# Mutating a minibinder against the RGS domain of a Dictyostelium kinase

The target is the RGS domain of RGS domain-containing serine/threonine-protein kinase A from Dictyostelium discoideum.

Target sequence: KFIETITDPTTLNSFRSFMENTQSNENLEFFLEVKRFNTIQDQVLLKHTCDDIWRRFFDDLAVTQLCVESSLKKLINNRRENPTHSMFNEVLDLLLDDIVCDAFRNYISSPFNPEWK

Starting binder, 73 residues: MSEEEQREADRRYAQAVAQRDYLARRIRGANRKFEGLGEEGKRRADELKERDQAIIDVLLREIAQHRRDRRAQ

A model of the two together, with the target as the first chain:
Amino acid sequence: KFIETITDPTTLNSFRSFMENTQSNENLEFFLEVKRFNTIQDQVLLKHTCDDIWRRFFDDLAVTQLCVESSLKKLINNRRENPTHSMFNEVLDLLLDDIVCDAFRNYISSPFNPEWK
Amino acid sequence: MSEEEQREADRRYAQAVAQRDYLARRIRGANRKFEGLGEEGKRRADELKERDQAIIDVLLREIAQHRRDRRAQ
């Protein structure tokens, strides 16, 4: 259900609007950007994209900095030297399991969902 | 767990989420708050961020635990 929502542009925009209203849209944007990152096969582009993700979501000065435990942030920073498609998995699991799943459940019962009753 | 105990746990969870969100925003804004104060401003911003992050680490563990507890019910 979550996957279906984020793959359709219309429902994705509705869910994005919900997340913006609750000031947690950076979590969704991170999921989408890592999904794109995982499609990249060229190692040079992968490294570049990894550094962009770090600047946008993890760097101390990032406007859309994710709220993650310090130990996990250090772990991700260490992995930047040799990026892999698995390097963000712990963050994705935490967001999906704890934050995104909760936000999506609330979205389904909100006026932002086109199928809301 | 009783309904009253569950309501109190839910209230504490909501407070932890709100406090986490507030501190996260404060960290994001810390450099702007002390902008123009040179090395002292950077030092103060770094101190604020370190202090707030330590609190956030605790809140994140509490939030995760509450979510696990709710799923087990």

The site centres on a target loop running from Asp60 to Glu69, with Ser70 and the acidic Glu26, Asp97, Asp98 and Asp102 on nearby helices. Two binder helices lie against it.

Nothing here is measured in a lab: every structure and every effect is a computed prediction. Each trial mutates the working design, the best binder so far, and is compared with it.

## Trial 1: R20I, R25L, Q53S

On binder helix 1, Arg20 rests against target Cys67 and Arg25 grazes target Gln23. On helix 2, Gln53 hydrogen-bonds to the backbone of target Val68. How do these mutations affect affinity?

Prediction: Affinity falls sharply. The binder has no reliable placement. Serine is probably too short to replace the glutamine's bond, but no mutation can be singled out.

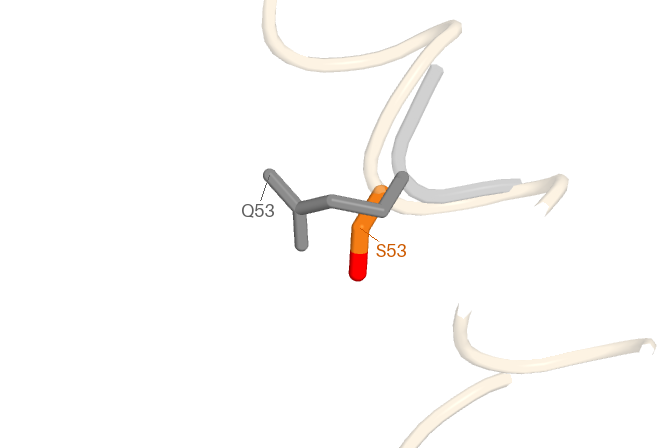
Q53S, with the old binder overlaid on the new pose; old side chains are gray, new ones orange and target residues blue, though none is close enough here. Each close-up shows one of several predicted models, with close polar atoms joined by dashes; a bond that most other predictions lack is treated as absent in the text.

## Trial 2: E4R, R11E, D69E

Binder Glu4 and Arg11 (helix 1) and Asp69 (helix 2) make no stable target contact. Are these mutations likely to strengthen binding?

Prediction: No, they are probably neutral, and they are not kept. The new residues also stay clear of the target. Binder Tyr13 and Arg67 lose their bonds to target Asp102, and binder Arg28 its salt bridge to target Glu26, suggesting these links are dispensable.

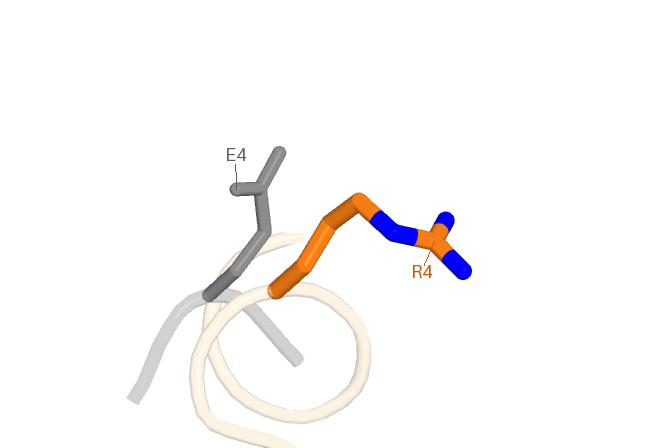
E4R, with no target residue close enough to draw.

## Trial 3: A24L, N31S, I56Y, R61Y

Binder Ala24 and Ile56 meet target Cys67 from different helices. Binder Asn31 touches target Leu61, and binder Arg61 brushes target Glu69. Would the mutant bind better or worse?

Prediction: Much worse, with no dependable pose. Leucine and tyrosine may crowd target Cys67, although the other two mutations could contribute.

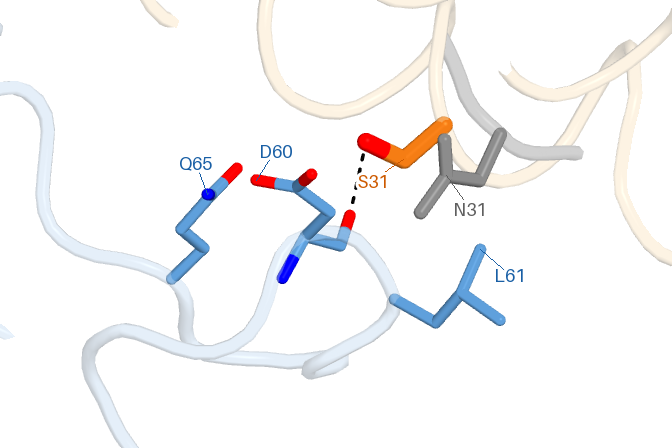
N31S with target Asp60, Leu61 and Gln65, the old binder overlaid on the new pose.

## Trial 4: D57H

Binder Asp57, on helix 2, lies against target Glu69 and hydrogen-bonds to both the backbone and side chain of target Ser70. What does histidine do to affinity?

Prediction: Affinity drops steeply. This mutation alone leaves the binder without a convincing pose. A compact carboxylate can accept bonds from an amide and a hydroxyl at once, which a bulkier histidine ring probably cannot manage here.

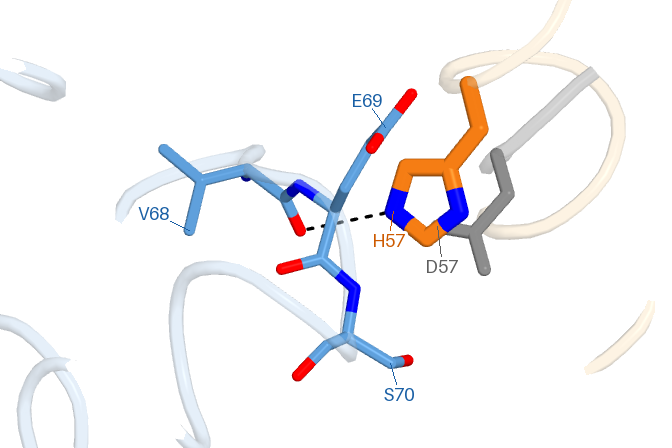
D57H with target Val68, Glu69 and Ser70.

## Trial 5: R25G, R26E, R44E, E62K

Binder Arg25 skims target Gln23, while binder Arg26 (helix 1), Arg44 and Glu62 (helix 2) have no lasting contact. Is this set likely to strengthen binding?

Prediction: No, it is probably neutral, and it is set aside. No new residue engages the target, and binder Asn31 loses contact with target Leu61. The altered charges seem too peripheral to matter.

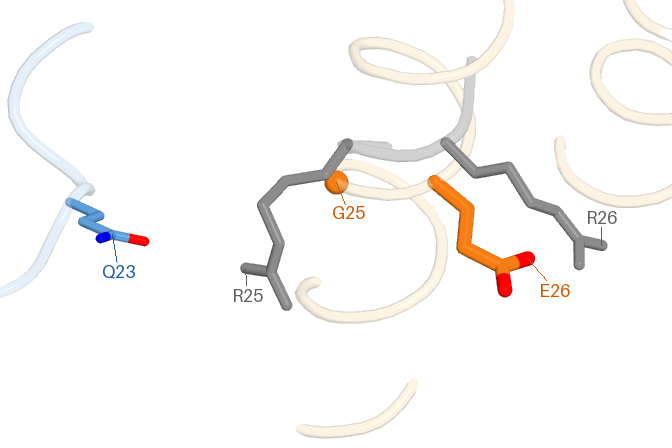
R25G and R26E with target Gln23.

## Trial 6: N31W, I56V, D57F

Binder Asn31 touches target Leu61, binder Ile56 meets target Cys67, and binder Asp57 bonds to target Ser70. Would binding be better or worse after these mutations?

Prediction: Far worse, and no trustworthy pose emerges. Phenylalanine cannot make the aspartate's hydrogen bonds. Given trial 4, that may be explanation enough, so the other two mutations cannot be judged.

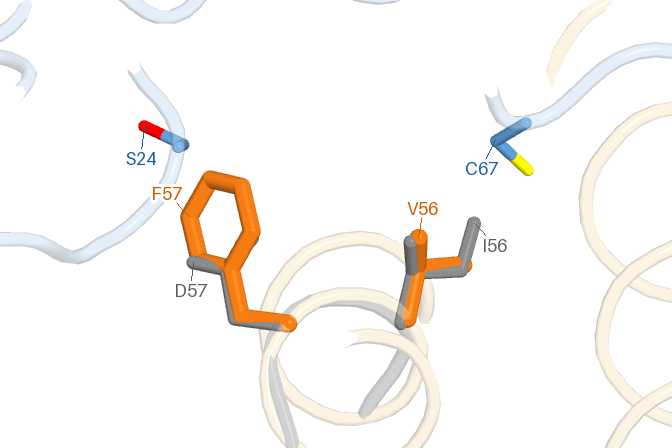
D57F and I56V with target Ser24 and Cys67, the old binder overlaid on the new pose.

## Trial 7: E50R

Binder Glu50, on helix 2, has no consistent target partner. How does reversing its charge affect affinity?

Prediction: There is no discernible effect, so Glu50 stays. Arginine finds no partner either, and nearby contacts show both gains and losses. Extra positive charge apparently does little without an acid to pair with.

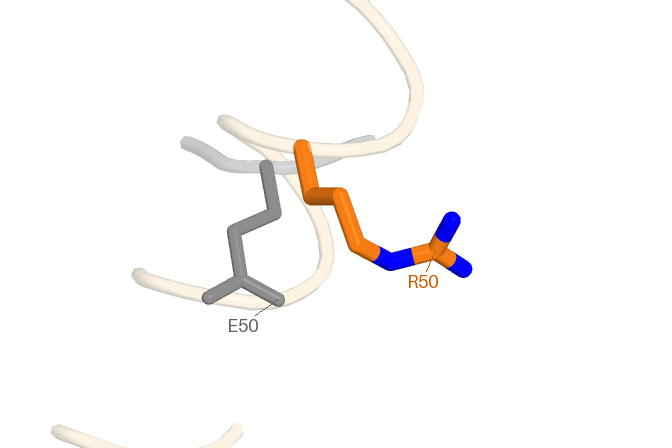
E50R, with no target residue near enough to show.

## Trial 8: R25G

Binder Arg25 only just reaches target Gln23. Is glycine alone likely to strengthen binding?

Prediction: No, it is probably neutral, and the starting binder remains the working design. The glancing contact disappears, while binder Arg67 picks up target Cys101. As in trial 5, the side chain at binder position 25 appears unnecessary.

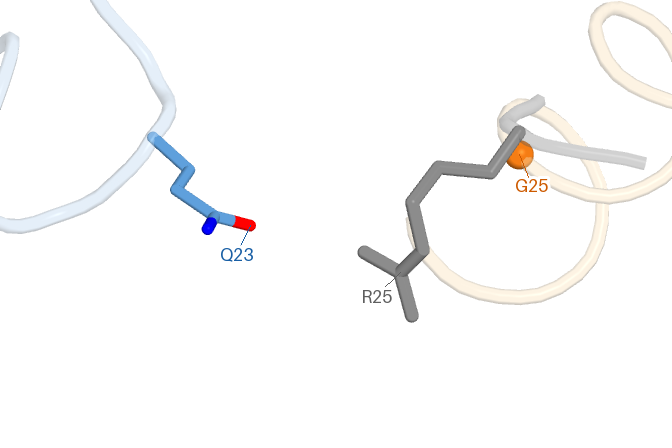
R25G with target Gln23.

## Trial 9: F34Y

Binder Phe34, late in helix 1, makes no stable target contact. Would the binder bind better or worse with a hydroxyl on this ring?

Prediction: Better, and F34Y enters the working design. Tyr34 settles against target Leu61. Binder Arg28 gains contact with target Val63 and Thr64, and binder Asn31 bonds to the backbone of target Ala62. The more polar ring may suit this edge of the interface and help seat helix 1 along the loop, although the hydroxyl shows no bond to the target.

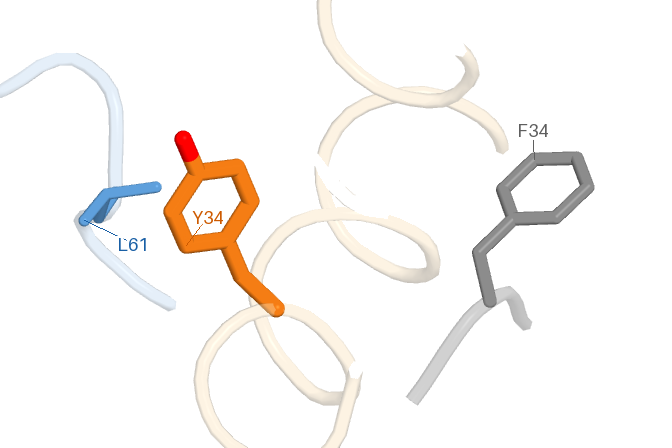
F34Y with target Leu61, the old binder overlaid on the new pose.

## Trial 10: N31R, L60N, R67Y

Binder Asn31 now bonds to the backbone of target Asp60 and Ala62. On helix 2, binder Leu60 covers target Cys67, Val68 and Glu69, and binder Arg67 pairs with target Asp98 and Asp102. What happens to affinity?

Prediction: Affinity decreases greatly, leaving no reliable pose. The mutations plausibly disrupt backbone bonding, nonpolar packing and charge pairing together, and their shares cannot be separated.

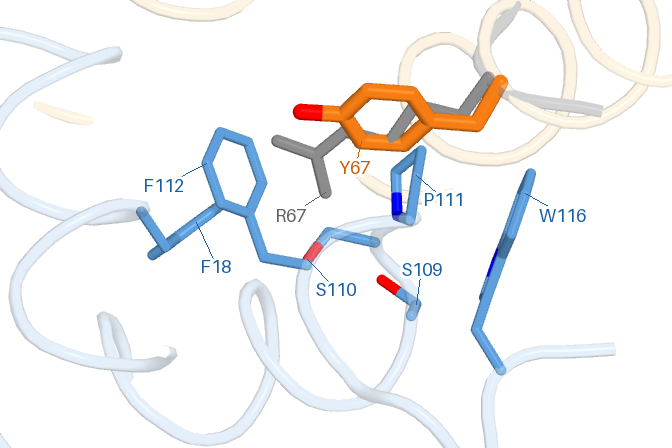
R67Y with target Phe18, Ser109, Ser110, Pro111, Phe112 and Trp116, the old binder overlaid on the new pose.

## Trial 11: R20H, N31M, K49V

Binder Arg20 touches target Cys67 and pairs with target Asp98. Binder Asn31 holds the loop backbone, and binder Lys49 (helix 2) grazes target Asp60 and Leu61. Are these mutations likely to strengthen binding?

Prediction: No, they probably weaken it severely. The binder's placement becomes uncertain. Methionine lacks asparagine's amide and histidine is mostly uncharged, so lost polar bonds are a plausible cause.

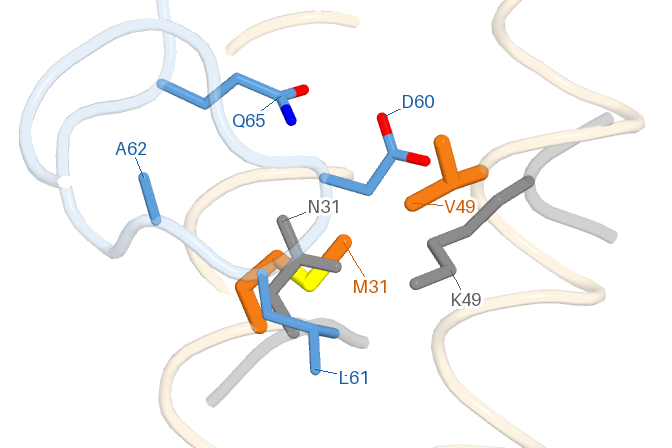
N31M and K49V with target Asp60, Leu61, Ala62 and Gln65.

## Trial 12: N31R, Y34L, R71N

Binder Asn31 and Tyr34 both touch target Leu61, while binder Arg71, near the end of helix 2, pairs with target Asp97. Would this mutant bind better or worse?

Prediction: Much worse, without a credible pose. Every set that replaces Asn31 has fared badly, suggesting its small amide suits the loop, but none changes it alone.

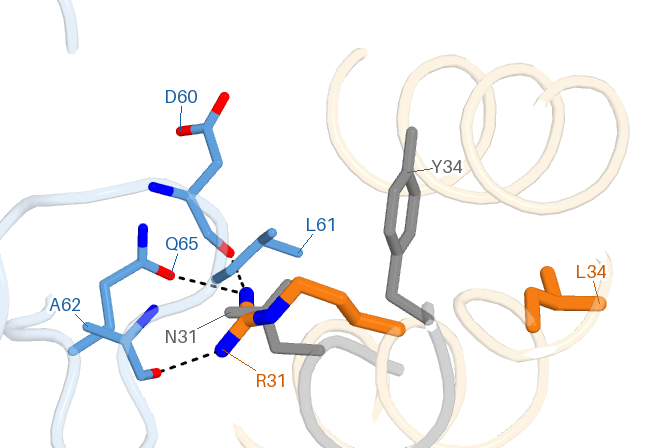
N31R and Y34L with target Asp60, Leu61, Ala62 and Gln65.

## Trial 13: H66Y

Binder His66, on helix 2, has no lasting target contact. What is the effect of tyrosine on affinity?

Prediction: Affinity is essentially unchanged, so His66 stays. Tyrosine likewise finds no partner, which probably explains the result. Binder Arg71 loses its salt bridge to target Asp97 at no evident cost.

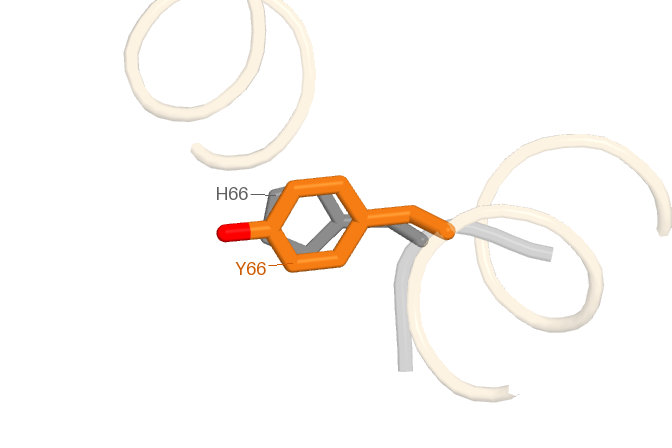
H66Y, with no target residue close enough to draw.

## Trial 14: R20K, R32V, L60F

Binder Arg20 contacts target Cys67 and Asp98, binder Arg32 (helix 1) leans on target Val63, and binder Leu60 covers target Cys67 through Glu69. Is this combination likely to strengthen binding?

Prediction: Yes, likely, and all three join the working design. Lys20 and Val32 preserve the old contacts, while Phe60 also reaches target Leu94. Binder Asp57 and Arg61 lose interactions with target Glu69. The larger nonpolar surface may help, but no mutation can be credited individually.

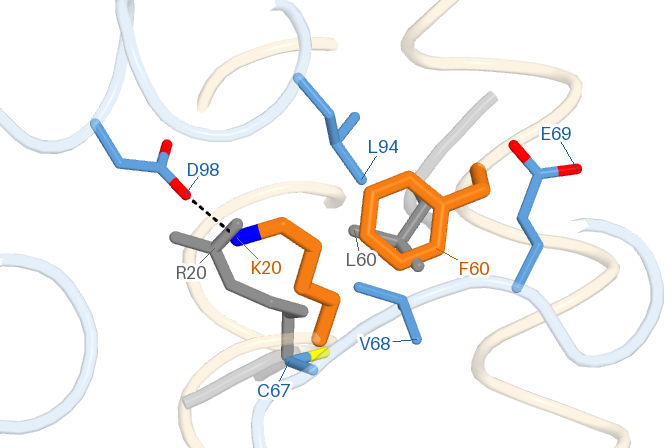
L60F and R20K with target Cys67, Val68, Glu69, Leu94 and Asp98.

## Trial 15: V32R, G38D, D52L, F60L

Binder Val32 touches target Val63, and binder Phe60 spans target Cys67 through Glu69 plus Leu94. Binder Gly38 (connecting loop) and Asp52 (helix 2) make no stable contact. Would binding be better or worse after two reversions and two new mutations?

Prediction: Slightly better, and all four are carried forward. Arg32 still touches target Val63. Leu60 gives up target Leu94, but binder Asp57 and Arg61 regain target Glu69, including the arginine's salt bridge, which may compensate. Asp38 and Leu52 stay off the target, so contacts do not explain any part they play.

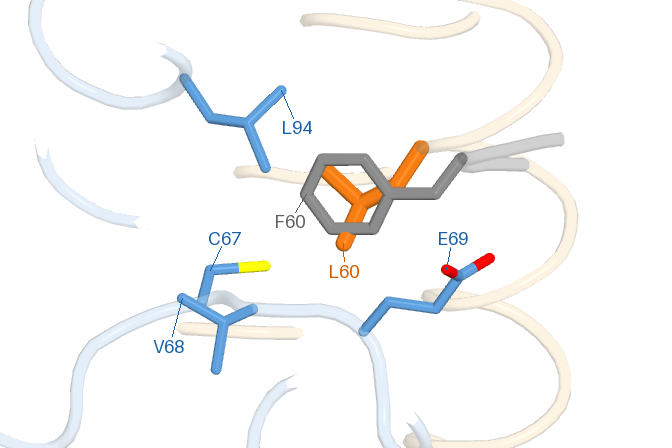
F60L with target Cys67, Val68, Glu69 and Leu94.

## Trial 16: R32F, Q53H, D57S, R61K

Binder Arg32 touches target Val63. Binder Gln53, Asp57 and Arg61 bond to target Val68, Ser70 and Glu69, respectively. How does affinity respond to these mutations?

Prediction: Affinity falls sharply. Phe32 retains target Val63, but His53 merely brushes target Gln65, Ser57 has no stable contact, and Lys61 scarcely reaches target Glu69. Losing this row of polar bonds on helix 2 is the likely cause, consistent with trial 4.

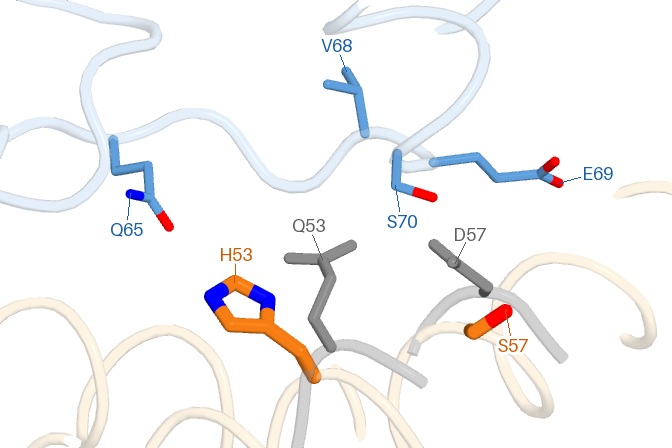
D57S and Q53H with target Gln65, Val68, Glu69 and Ser70.

## Trial 17: K20R

Binder Lys20 lies against target Cys67 and forms a salt bridge with target Asp98. Is restoring arginine likely to strengthen binding?

Prediction: No, it is probably neutral, so Lys20 stays. Arginine makes both contacts, although binder Arg61 and Arg71 each lose an interaction. Either long, positive side chain seems to serve.

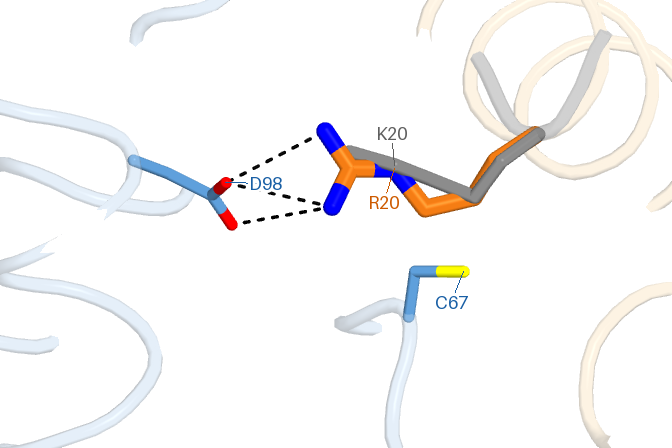
K20R with target Cys67 and Asp98.

## The resulting design

The best design comes from trial 15 and differs from the start by R20K, F34Y, G38D and D52L. It is predicted to bind far better than the starting binder, with a confidently modelled interface. Only F34Y shows a gain in isolation.

Final sequence: MSEEEQREADRRYAQAVAQKDYLARRIRGANRKYEGLDEEGKRRADELKERLQAIIDVLLREIAQHRRDRRAQ

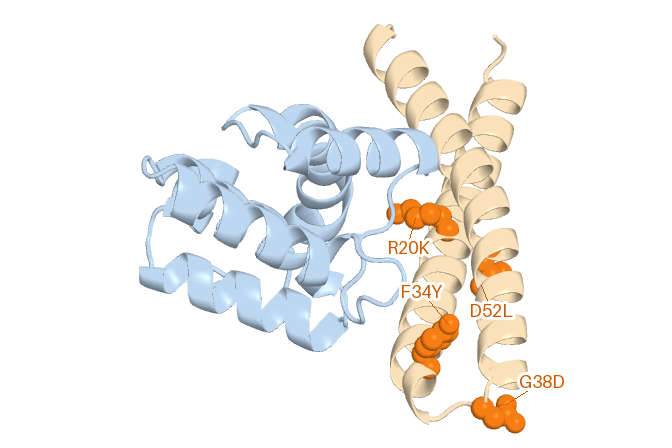
The whole final complex, with the target pale blue, the binder pale orange and side chains that differ from the start as orange spheres.

## What this target wants

The predictions favor polar side chains that bond to the target backbone in and beside the loop. Binder Asp57, holding target Ser70, has the clearest support. Binder Gln53 (to target Val68) and Asn31 (to target Asp60 and Ala62) also appear important, though the evidence comes from combined mutations.

They also favor close packing: binder Ala24, Ile56 and Leu60 around target Cys67, binder Arg28 along target Val63 through Gln65, and tyrosine at binder position 34 against target Leu61. Binder position 60 accommodates phenylalanine too, and position 32 takes arginine or valine.

Around this core, the favored design sets positive residues against target acids: lysine or arginine at binder position 20 for Asp98, Arg61 for Glu69, and Arg67 for Asp98 and Asp102. The bridge from binder Arg71 to target Asp97 looks optional.

The predictions argue against replacing binder Asp57 and, less certainly, against removing the amides at 31 and 53 or adding bulk at 24 and 56. Charge swaps away from the interface bring no predicted benefit.